# Design review: a minibinder for an AB hydrolase-1 domain-containing protein

The binder covered an exposed strand on its target, an AB hydrolase-1 domain-containing protein, along with the neighboring loops and a helical surface rich in aromatic and aliphatic residues. Computation supplied every structure and binding outcome described here, and none was measured.

Target sequence: MDTYADDLLQLFEQLDLKNVIMPRQERVLVGAVTPLMVQTEASPKANPLEVFDGFRTAMINDRAQFFLDVPSGPFFGFNRPGAKVSQGLIQSWYQQGMMCGFVDAYECIKVFSETDLTEDLKKIDIPVLVIHGDDDQVVPIQAAAYEAVKLLKNGRLVVVTGGPLALPNIGVDLVNQELSKFIEE

Starting binder, 66 residues: GRYRVRVRPATQLPRSLDDDDDDPNSVSREIESDPFNPEVQRLINEYPREFPLQQMAGMVIDIQRQ

Modelled complex:
């Protein structure tokens, strides 16, 4: 009758190996600036520094208008002809922006535009799904997702045709579908 | 299954989930069911609560099976 005990022992060993093996980890990048948002010689299709200087100038000149303009325009893709504009999303974004300290918001522009994450991408050892809209007017796909997938050891790219930066807000069902597929592979 | 999901702006790429990062701009949650239901969507939609400008960096979603 030791066969039952042997079966239980095998089951416990399988459960123990599962618990000892690092839990399965996956990463998804959605409209991400990685590797680097600001233009360099190595990334000529990224945004020139003057774009981010323009954001800083706009924030100095009229912060309230800046926090209305971004969500009304390129962030959600509401600046496109025929866009179905959500005033709720615009107002939510505006209110969050106006609750920020001015200096912290101003300095944040440097952080997201000039932080170079090229080497960080190369070091990722887990599976990565990159989701990016090809009409992202804030984070050009050519400087971001296309470059990121080349740098990743185990990267996979999903291009959302016509998608803006804010896919989690505008393309909710598509993002959820792609997350589910990726996790279940 | 059970999952731990963390959402943060793409201004940082932590090496893995094995380091507890005191990032005030990240949100994490234990999720009881299949991970891609309304709870995950709410987490994704709410992650940039403090600095909406960090939303312009896009997002990183880290998923760990428990």
């Amino acid at each position: 009758m030791d066969t039952y005990a042997d079966d239980l022992l095998q089951l416990f060993e399988q459960l123990d190996l599962k618990n000892v093996i690092m839990p399965r980890q996956e990463r998804v990048l959605v409209g991400a600036v990685t590797p680097l948002m600001v233009q360099t010689e190595a990334s000529p299709k990224a945004n020139p520094l003057e774009v981010f200087d323009g954001f800083r100038t706009a924030m100095i000149n009229d912060r309230a208008q800046f926090f209305l303009d971004v969500p009304s325009g390129p962030f959600f893709g509401f600046n496109r002809p025929g866009a179905k504009v959500s005033q709720g999303l615009i107002q939510s974004w505006y209110q969050q922006g106006m609750m920020c300290g001015f200096v912290d918001a101003y300095e944040c522009i440097k952080v997201f535009s000039e932080t170079d994450l090229t080497e960080d991408l190369k070091k990722i050892d887990i599976p990565v799904l990159v989701i990016h809209g090809d009409d992202d007017q804030v984070v050009p796909i050519q400087a971001a997702a296309y470059e990121a997938v080349k740098l990743l050891k185990n990267g996979r790219l999903v291009v959302v045709t016509g998608g803006p930066l804010a896919l989690p807000n505008i393309g909710v069902d598509l993002v959820n579908q792609e997350l589910s597929k990726f996790i279940e592979e | 299954g059970r999952y731990r999901v963390r959402v943060r702006p793409a201004t940082q790429l932590p090496r893995s989930l094995d380091d507890d990062d005191d990032d005030p701009n990240s949100v994490s949650r234990e999720i009881e069911s299949d991970p891609f239901n309304p709870e995950v969507q709410r987490l994704i939609n709410e992650y940039p609560r403090e600095f909406p400008l960090q939303q312009m960096a896009g997002m990183v979603i880290d998923i760990q099976r428990q």

Each mutant carried one mutation on the running best, initially the starting binder. A mutation was carried forward only if it improved the prediction.

## The first helix and the loop before it

The first mutant changed N to Q at position 45, in the binder's first helix, where the asparagine only grazed target P168 and N169. When the mutation was modeled, the stability of the complex was essentially unaffected. The longer amide found no steady partner, and binder Q41 lost its hydrogen bond to target N176. Position 45 probably lay too far toward the rim for this swap to matter.

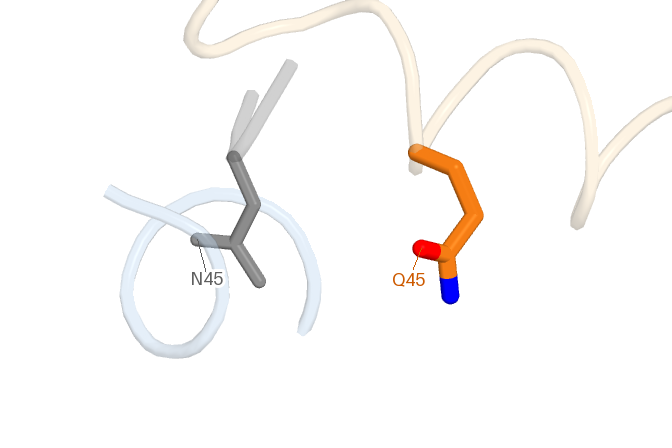
N to Q at position 45, with the old binder laid onto the new pose and no target residue near enough to draw; close-ups show the old side chain in gray, the new in orange and target residues in blue. Only one of the repeated predictions is pictured each time, with dashes for its possible hydrogen bonds; some don't hold up in repeat predictions, and the text doesn't count them.

The next mutation was L to A at position 13, a loop residue that rested against target T34, L117, D120 and L121. The alanine form was predicted to grip the target less tightly. Its methyl group merely brushed L117 and D120, so it likely left this largely hydrophobic patch underfilled.

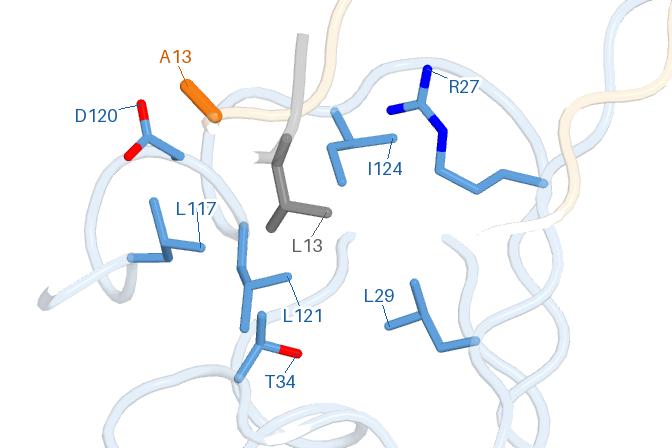
L to A at position 13, with target T34, L117, D120 and L121.

## The second helix

Q to M at position 55 replaced a glutamine that lay against target F75 and hydrogen-bonded to target W93. Predicted binding was flat against the running best. Methionine kept the F75 contact and gave up the hydrogen bond, which suggested that the bond contributed little or that a more hydrophobic side chain made up for it.

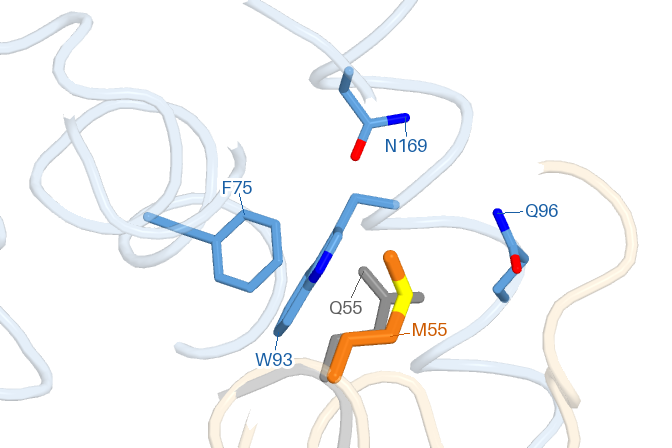
Q to M at position 55, near target F75 and W93.

M to L at position 56 altered a residue nestled among target F55, V70, F75, F112 and V138. Computed affinity was maintained. Leucine still reached F75, F112 and V138, though no longer F55 or V70. The pocket apparently accepted a shorter, branched side chain of similar hydrophobicity.

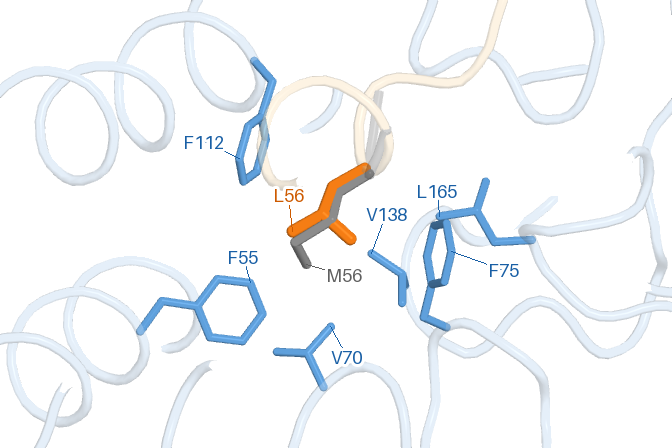
M to L at position 56, among target F55, V70, F75, F112 and V138.

## The paired strand and its surroundings

I to L at position 61 fell in the binder's third strand, which paired with the target's exposed strand. The isoleucine made a backbone hydrogen bond with target V28 and touched target L179. With leucine, predicted binding came out about equal to the running best. Both interactions survived, so the position of the side-chain branch seemed unimportant.

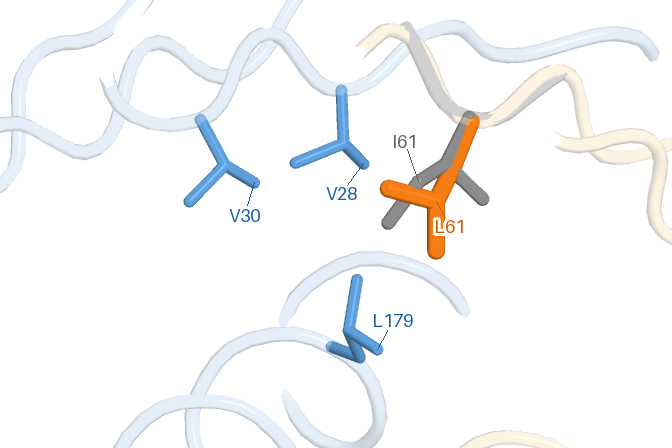
I to L at position 61, with target V28, V30 and L179.

R to L at position 65 came at the end of that strand. The arginine paired its backbone with target R24, lay against that like-charged side chain and hydrogen-bonded to the backbone of target I183. In the model, the complex was about as stable as before. Leucine kept the pairing and contact with R24. Any relief from charge repulsion may have been offset by the lost bond to I183.

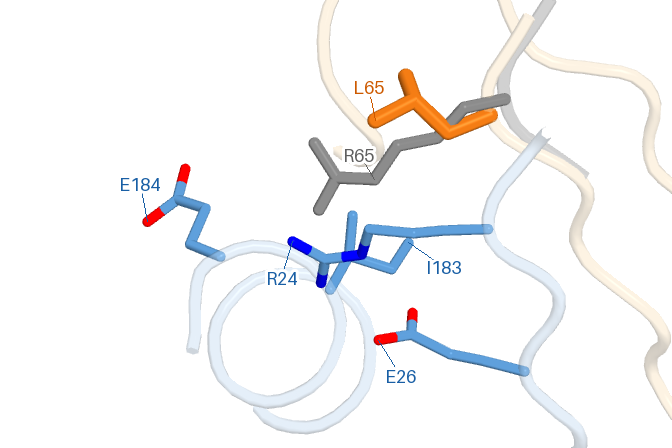
R to L at position 65, near target R24, E26 and I183.

Y to F at position 3, in the binder's first strand, removed the hydroxyl from a ring that leaned on target I183. The phenylalanine form was expected to hold the target just as tightly. The ring still met I183, and the hydroxyl appeared dispensable.

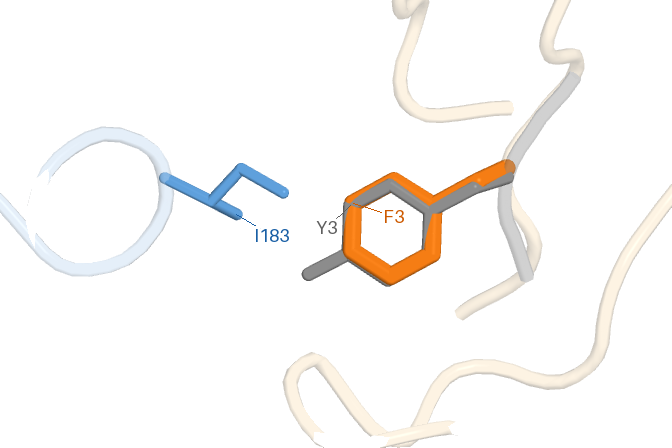
Y to F at position 3, beside target I183.

## The aromatic pocket

L to M at position 53 changed a residue of the binder's second helix, surrounded by target F66, F67, W93, A105 and C108. Predicted binding went up, and this mutant became the running best. Methionine kept those neighbors except W93, and its flexible, unbranched chain may have fitted the pocket more comfortably. Farther away, binder L13 gained contact with target I124 and binder R15 formed a backbone hydrogen bond with target D125, so the benefit may not have been wholly local.

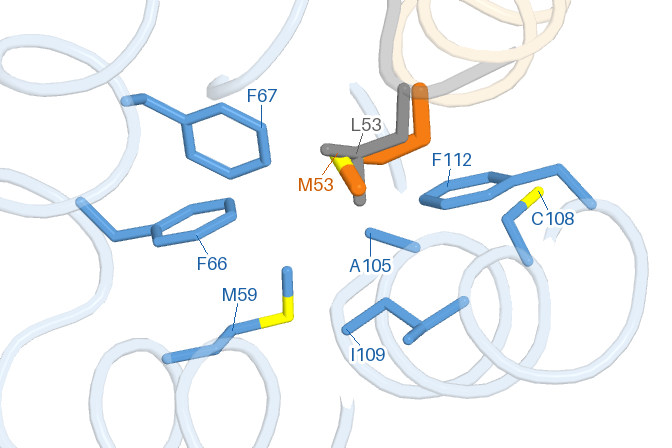
L to M at position 53, among target F66, F67, A105 and C108.

## Side chains along the strand

V to Y at position 60 replaced a small, branched residue set against target R27 and L29. Modeled affinity decreased sharply. Tyrosine kept both neighbors and reached target T34, but binder R15 lost its hold on target D125, and binder L17 lost a backbone hydrogen bond to target Q25. The bulky ring probably crowded the space where the binder's loop met the target.

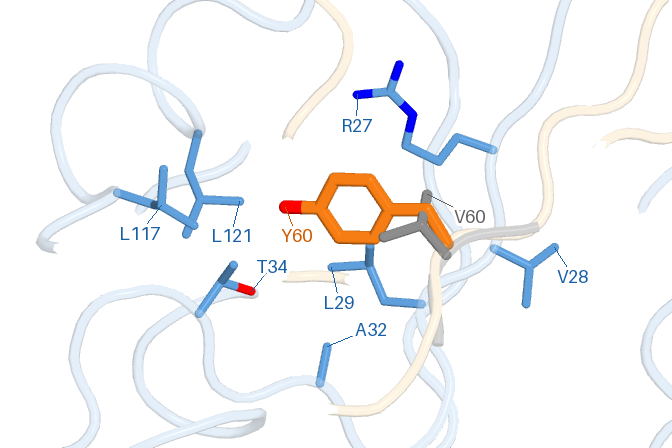
V to Y at position 60, with target R27, L29 and T34.

I to S at position 63 affected a residue that paired its backbone with target E26 and lay against target I183. With serine, predicted binding came out weaker than for the running best. Serine retained both interactions and added a hydrogen bond to E26, while the binder's loop lost contacts with target I124 and D125. The new polar bond likely could not replace the hydrophobic surface that isoleucine had buried.

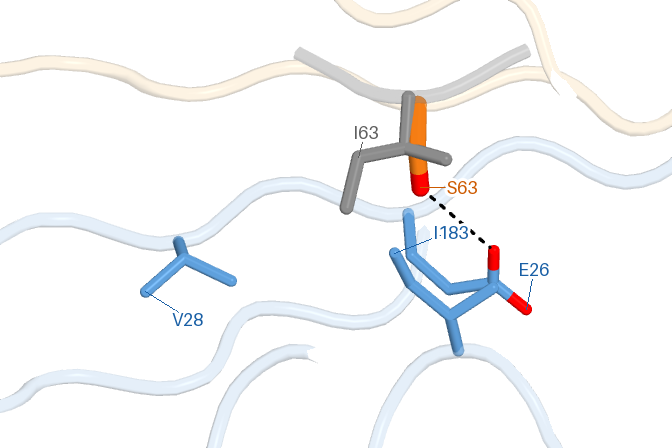
I to S at position 63, near target E26, V28 and I183.

## The helices and the strand's far end

P to L at position 48, in the binder's first helix, replaced a proline that only skimmed target Q96. When this mutation was modeled, the complex was greatly stabilized, and the mutant became the running best, with M53 retained. Leucine settled against target P168. Proline lacks a backbone amide hydrogen and restricts helix geometry, so removing it may have let this segment adopt a more favorable shape.

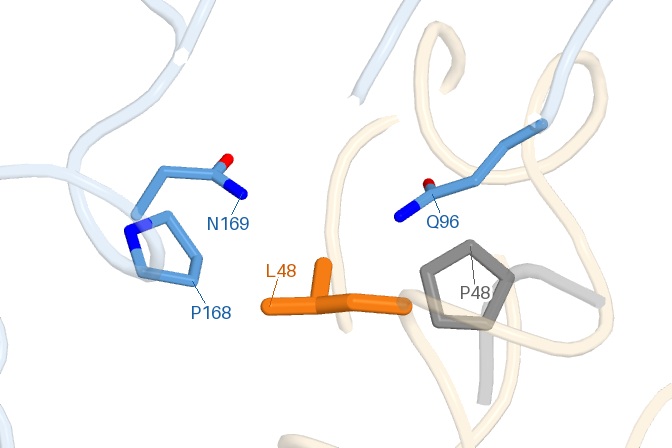
P to L at position 48, with target Q96, P168 and N169.

R to E at position 65 reversed the charge at the strand's end. In the running best, the arginine paired with target R24, formed a salt bridge with target E26 and hydrogen-bonded to the backbones of target P23 and I183. The glutamate form was predicted to grip about as tightly. It kept the backbone pairing and formed a salt bridge with R24 instead. With arginine, leucine and glutamate all tolerated, the backbone probably mattered more than the side chain.

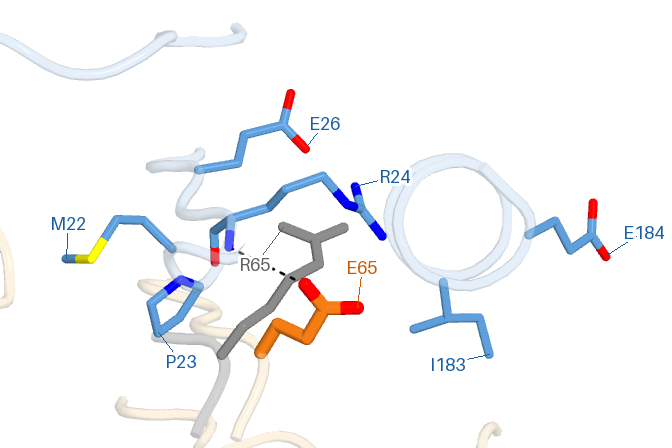
R to E at position 65, near target P23, R24, E26 and I183.

L to A at position 48 shortened the side chain that rested on target P168. Computed binding stayed level with the running best, so leucine remained. Alanine lost the P168 contact and only grazed target Q96, much as proline had. The earlier gain therefore seemed to come mainly from replacing proline with a helix-friendly residue, rather than from leucine's bulk.

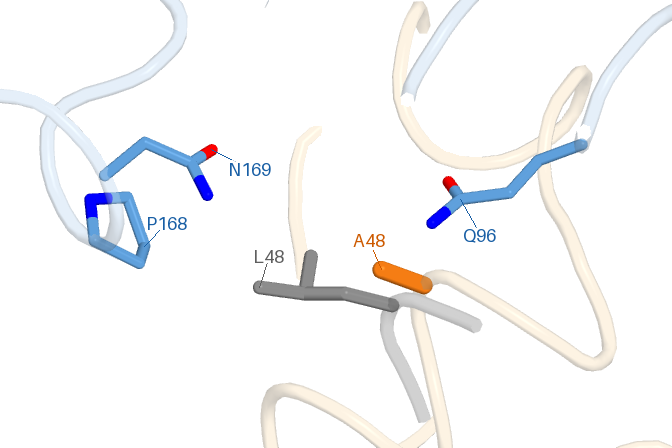
L to A at position 48, with target Q96, P168 and N169.

Q to Y at position 55 enlarged a second-helix residue whose partner in the running best was target F75. Predicted affinity was maintained. Tyrosine kept F75, reached target A166, P168 and N169, and hydrogen-bonded to N169, while binder L48 lost contact with P168. The gains and losses may have canceled. As with methionine, a different side chain beside F75 brought no net advantage.

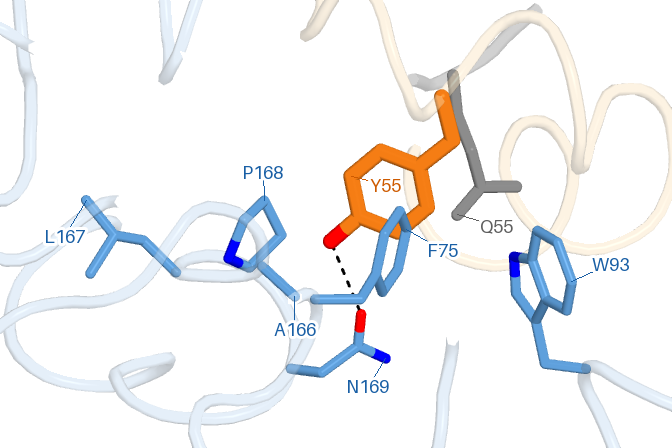
Q to Y at position 55, with target F75, A166, P168 and N169.

## The strand and the adjoining loop

D to R at position 62 reversed the charge of a strand residue that formed a salt bridge with target R27. With arginine, modeled binding came out far weaker than for the running best. The new side chain hydrogen-bonded to target Q25 but placed a positive charge close to R27. Turning an attraction into a repulsion in the midst of the paired strands was the likely cause.

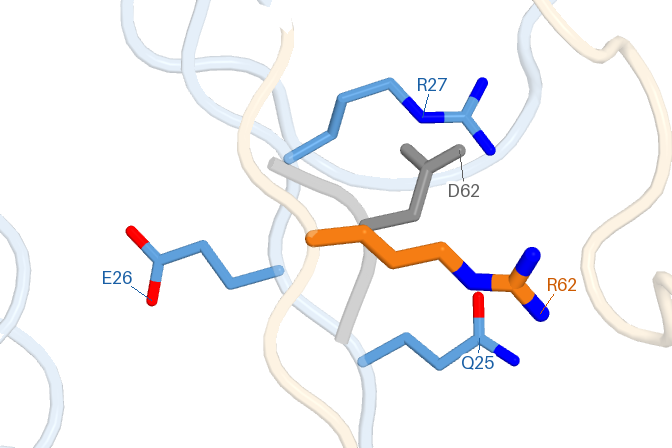
D to R at position 62, facing target Q25, E26 and R27.

P to G at position 14 changed a loop residue whose backbone hydrogen-bonded to target R27. The modeled complex was destabilized. Glycine lost that bond and only brushed target D120, and neighboring binder L13 slipped off target T34. Glycine has the same backbone carbonyl, so proline's rigidity had probably held the loop in position.

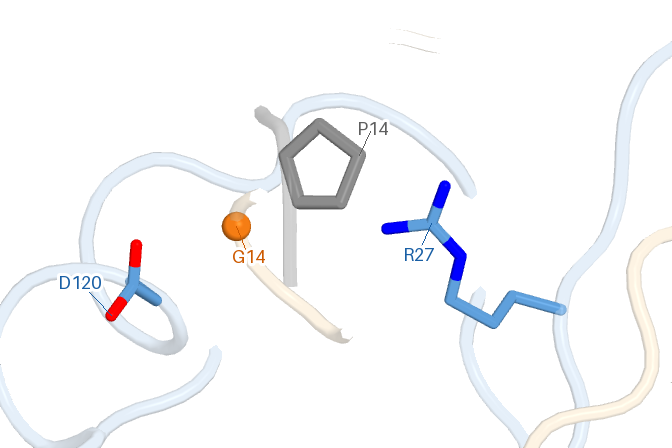
P to G at position 14, with target R27 and D120.

I to V at position 63 trimmed a side chain that now touched both target L179 and I183, its backbone still paired with target E26. The valine form was predicted to bind just as tightly. It lost L179 but kept I183 and the pairing. Taken with the serine result, this suggested that the position needed a hydrophobic, strand-favoring residue but allowed some latitude in size.

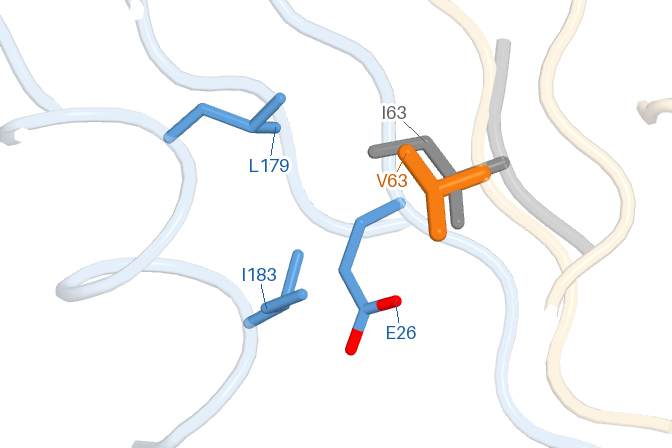
I to V at position 63, near target E26, L179 and I183.

R to L at position 15 replaced a loop residue joined to target D125 by a backbone hydrogen bond and a salt bridge. Expected binding was flat against the running best. Leucine lost both links and lay against target K123 and I124 instead. Nonpolar contact may have compensated, or the salt bridge may have been worth little.

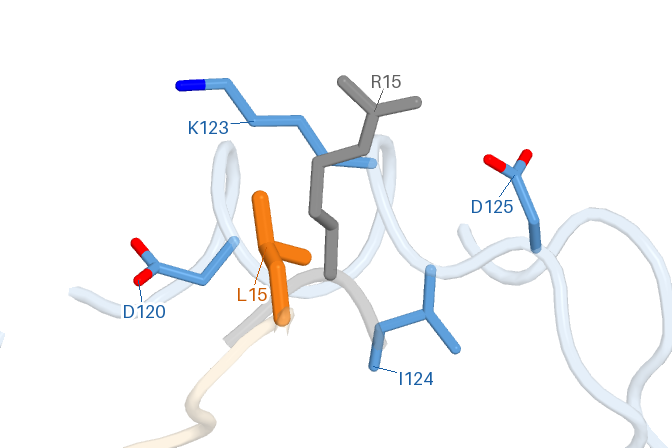
R to L at position 15, with target K123, I124 and D125.

## What the target wants from a binder

The best design overall combined L to M at position 53 with P to L at position 48. Its modeled interface was confident, and its predicted binding was far better than the starting binder's.

Final binder: GRYRVRVRPATQLPRSLDDDDDDPNSVSREIESDPFNPEVQRLINEYLREFPMQQMAGMVIDIQRQ

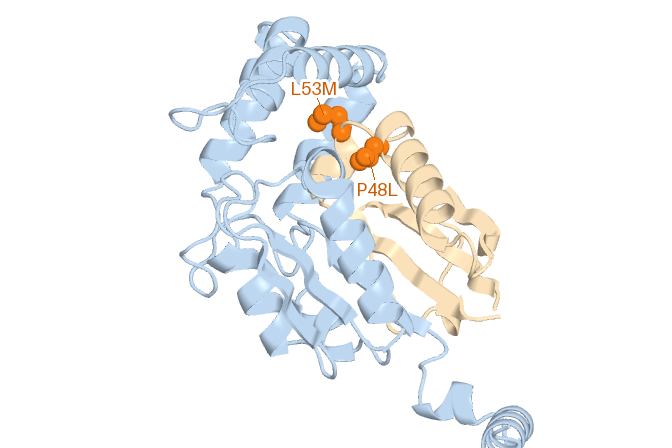
The final complex, with the target in pale blue, the binder in pale orange and the side chains that differ from the start as orange spheres.

The predictions favored a binder strand paired along target R24 to V30, with a compact residue such as valine at binder position 60, aspartate at 62 opposite target R27, and aliphatic residues at 61 and 63 toward target L179 and I183. In the binder's loop, they favored leucine at 13 against target L117 and L121, with proline at 14.

In the binder's helices, methionine was preferred to leucine at 53, beside target F66 and F67, while either served at 56. Position 48 did best with a helix-friendly residue, whether leucine or alanine. Binder positions 3, 15, 45, 55 and 65 tolerated the substitutions tried, with no predicted gain.

The models argued against alanine at binder position 13, glycine at 14, proline at 48, a bulky ring at 60, positive charge at 62 and a small polar side chain at 63.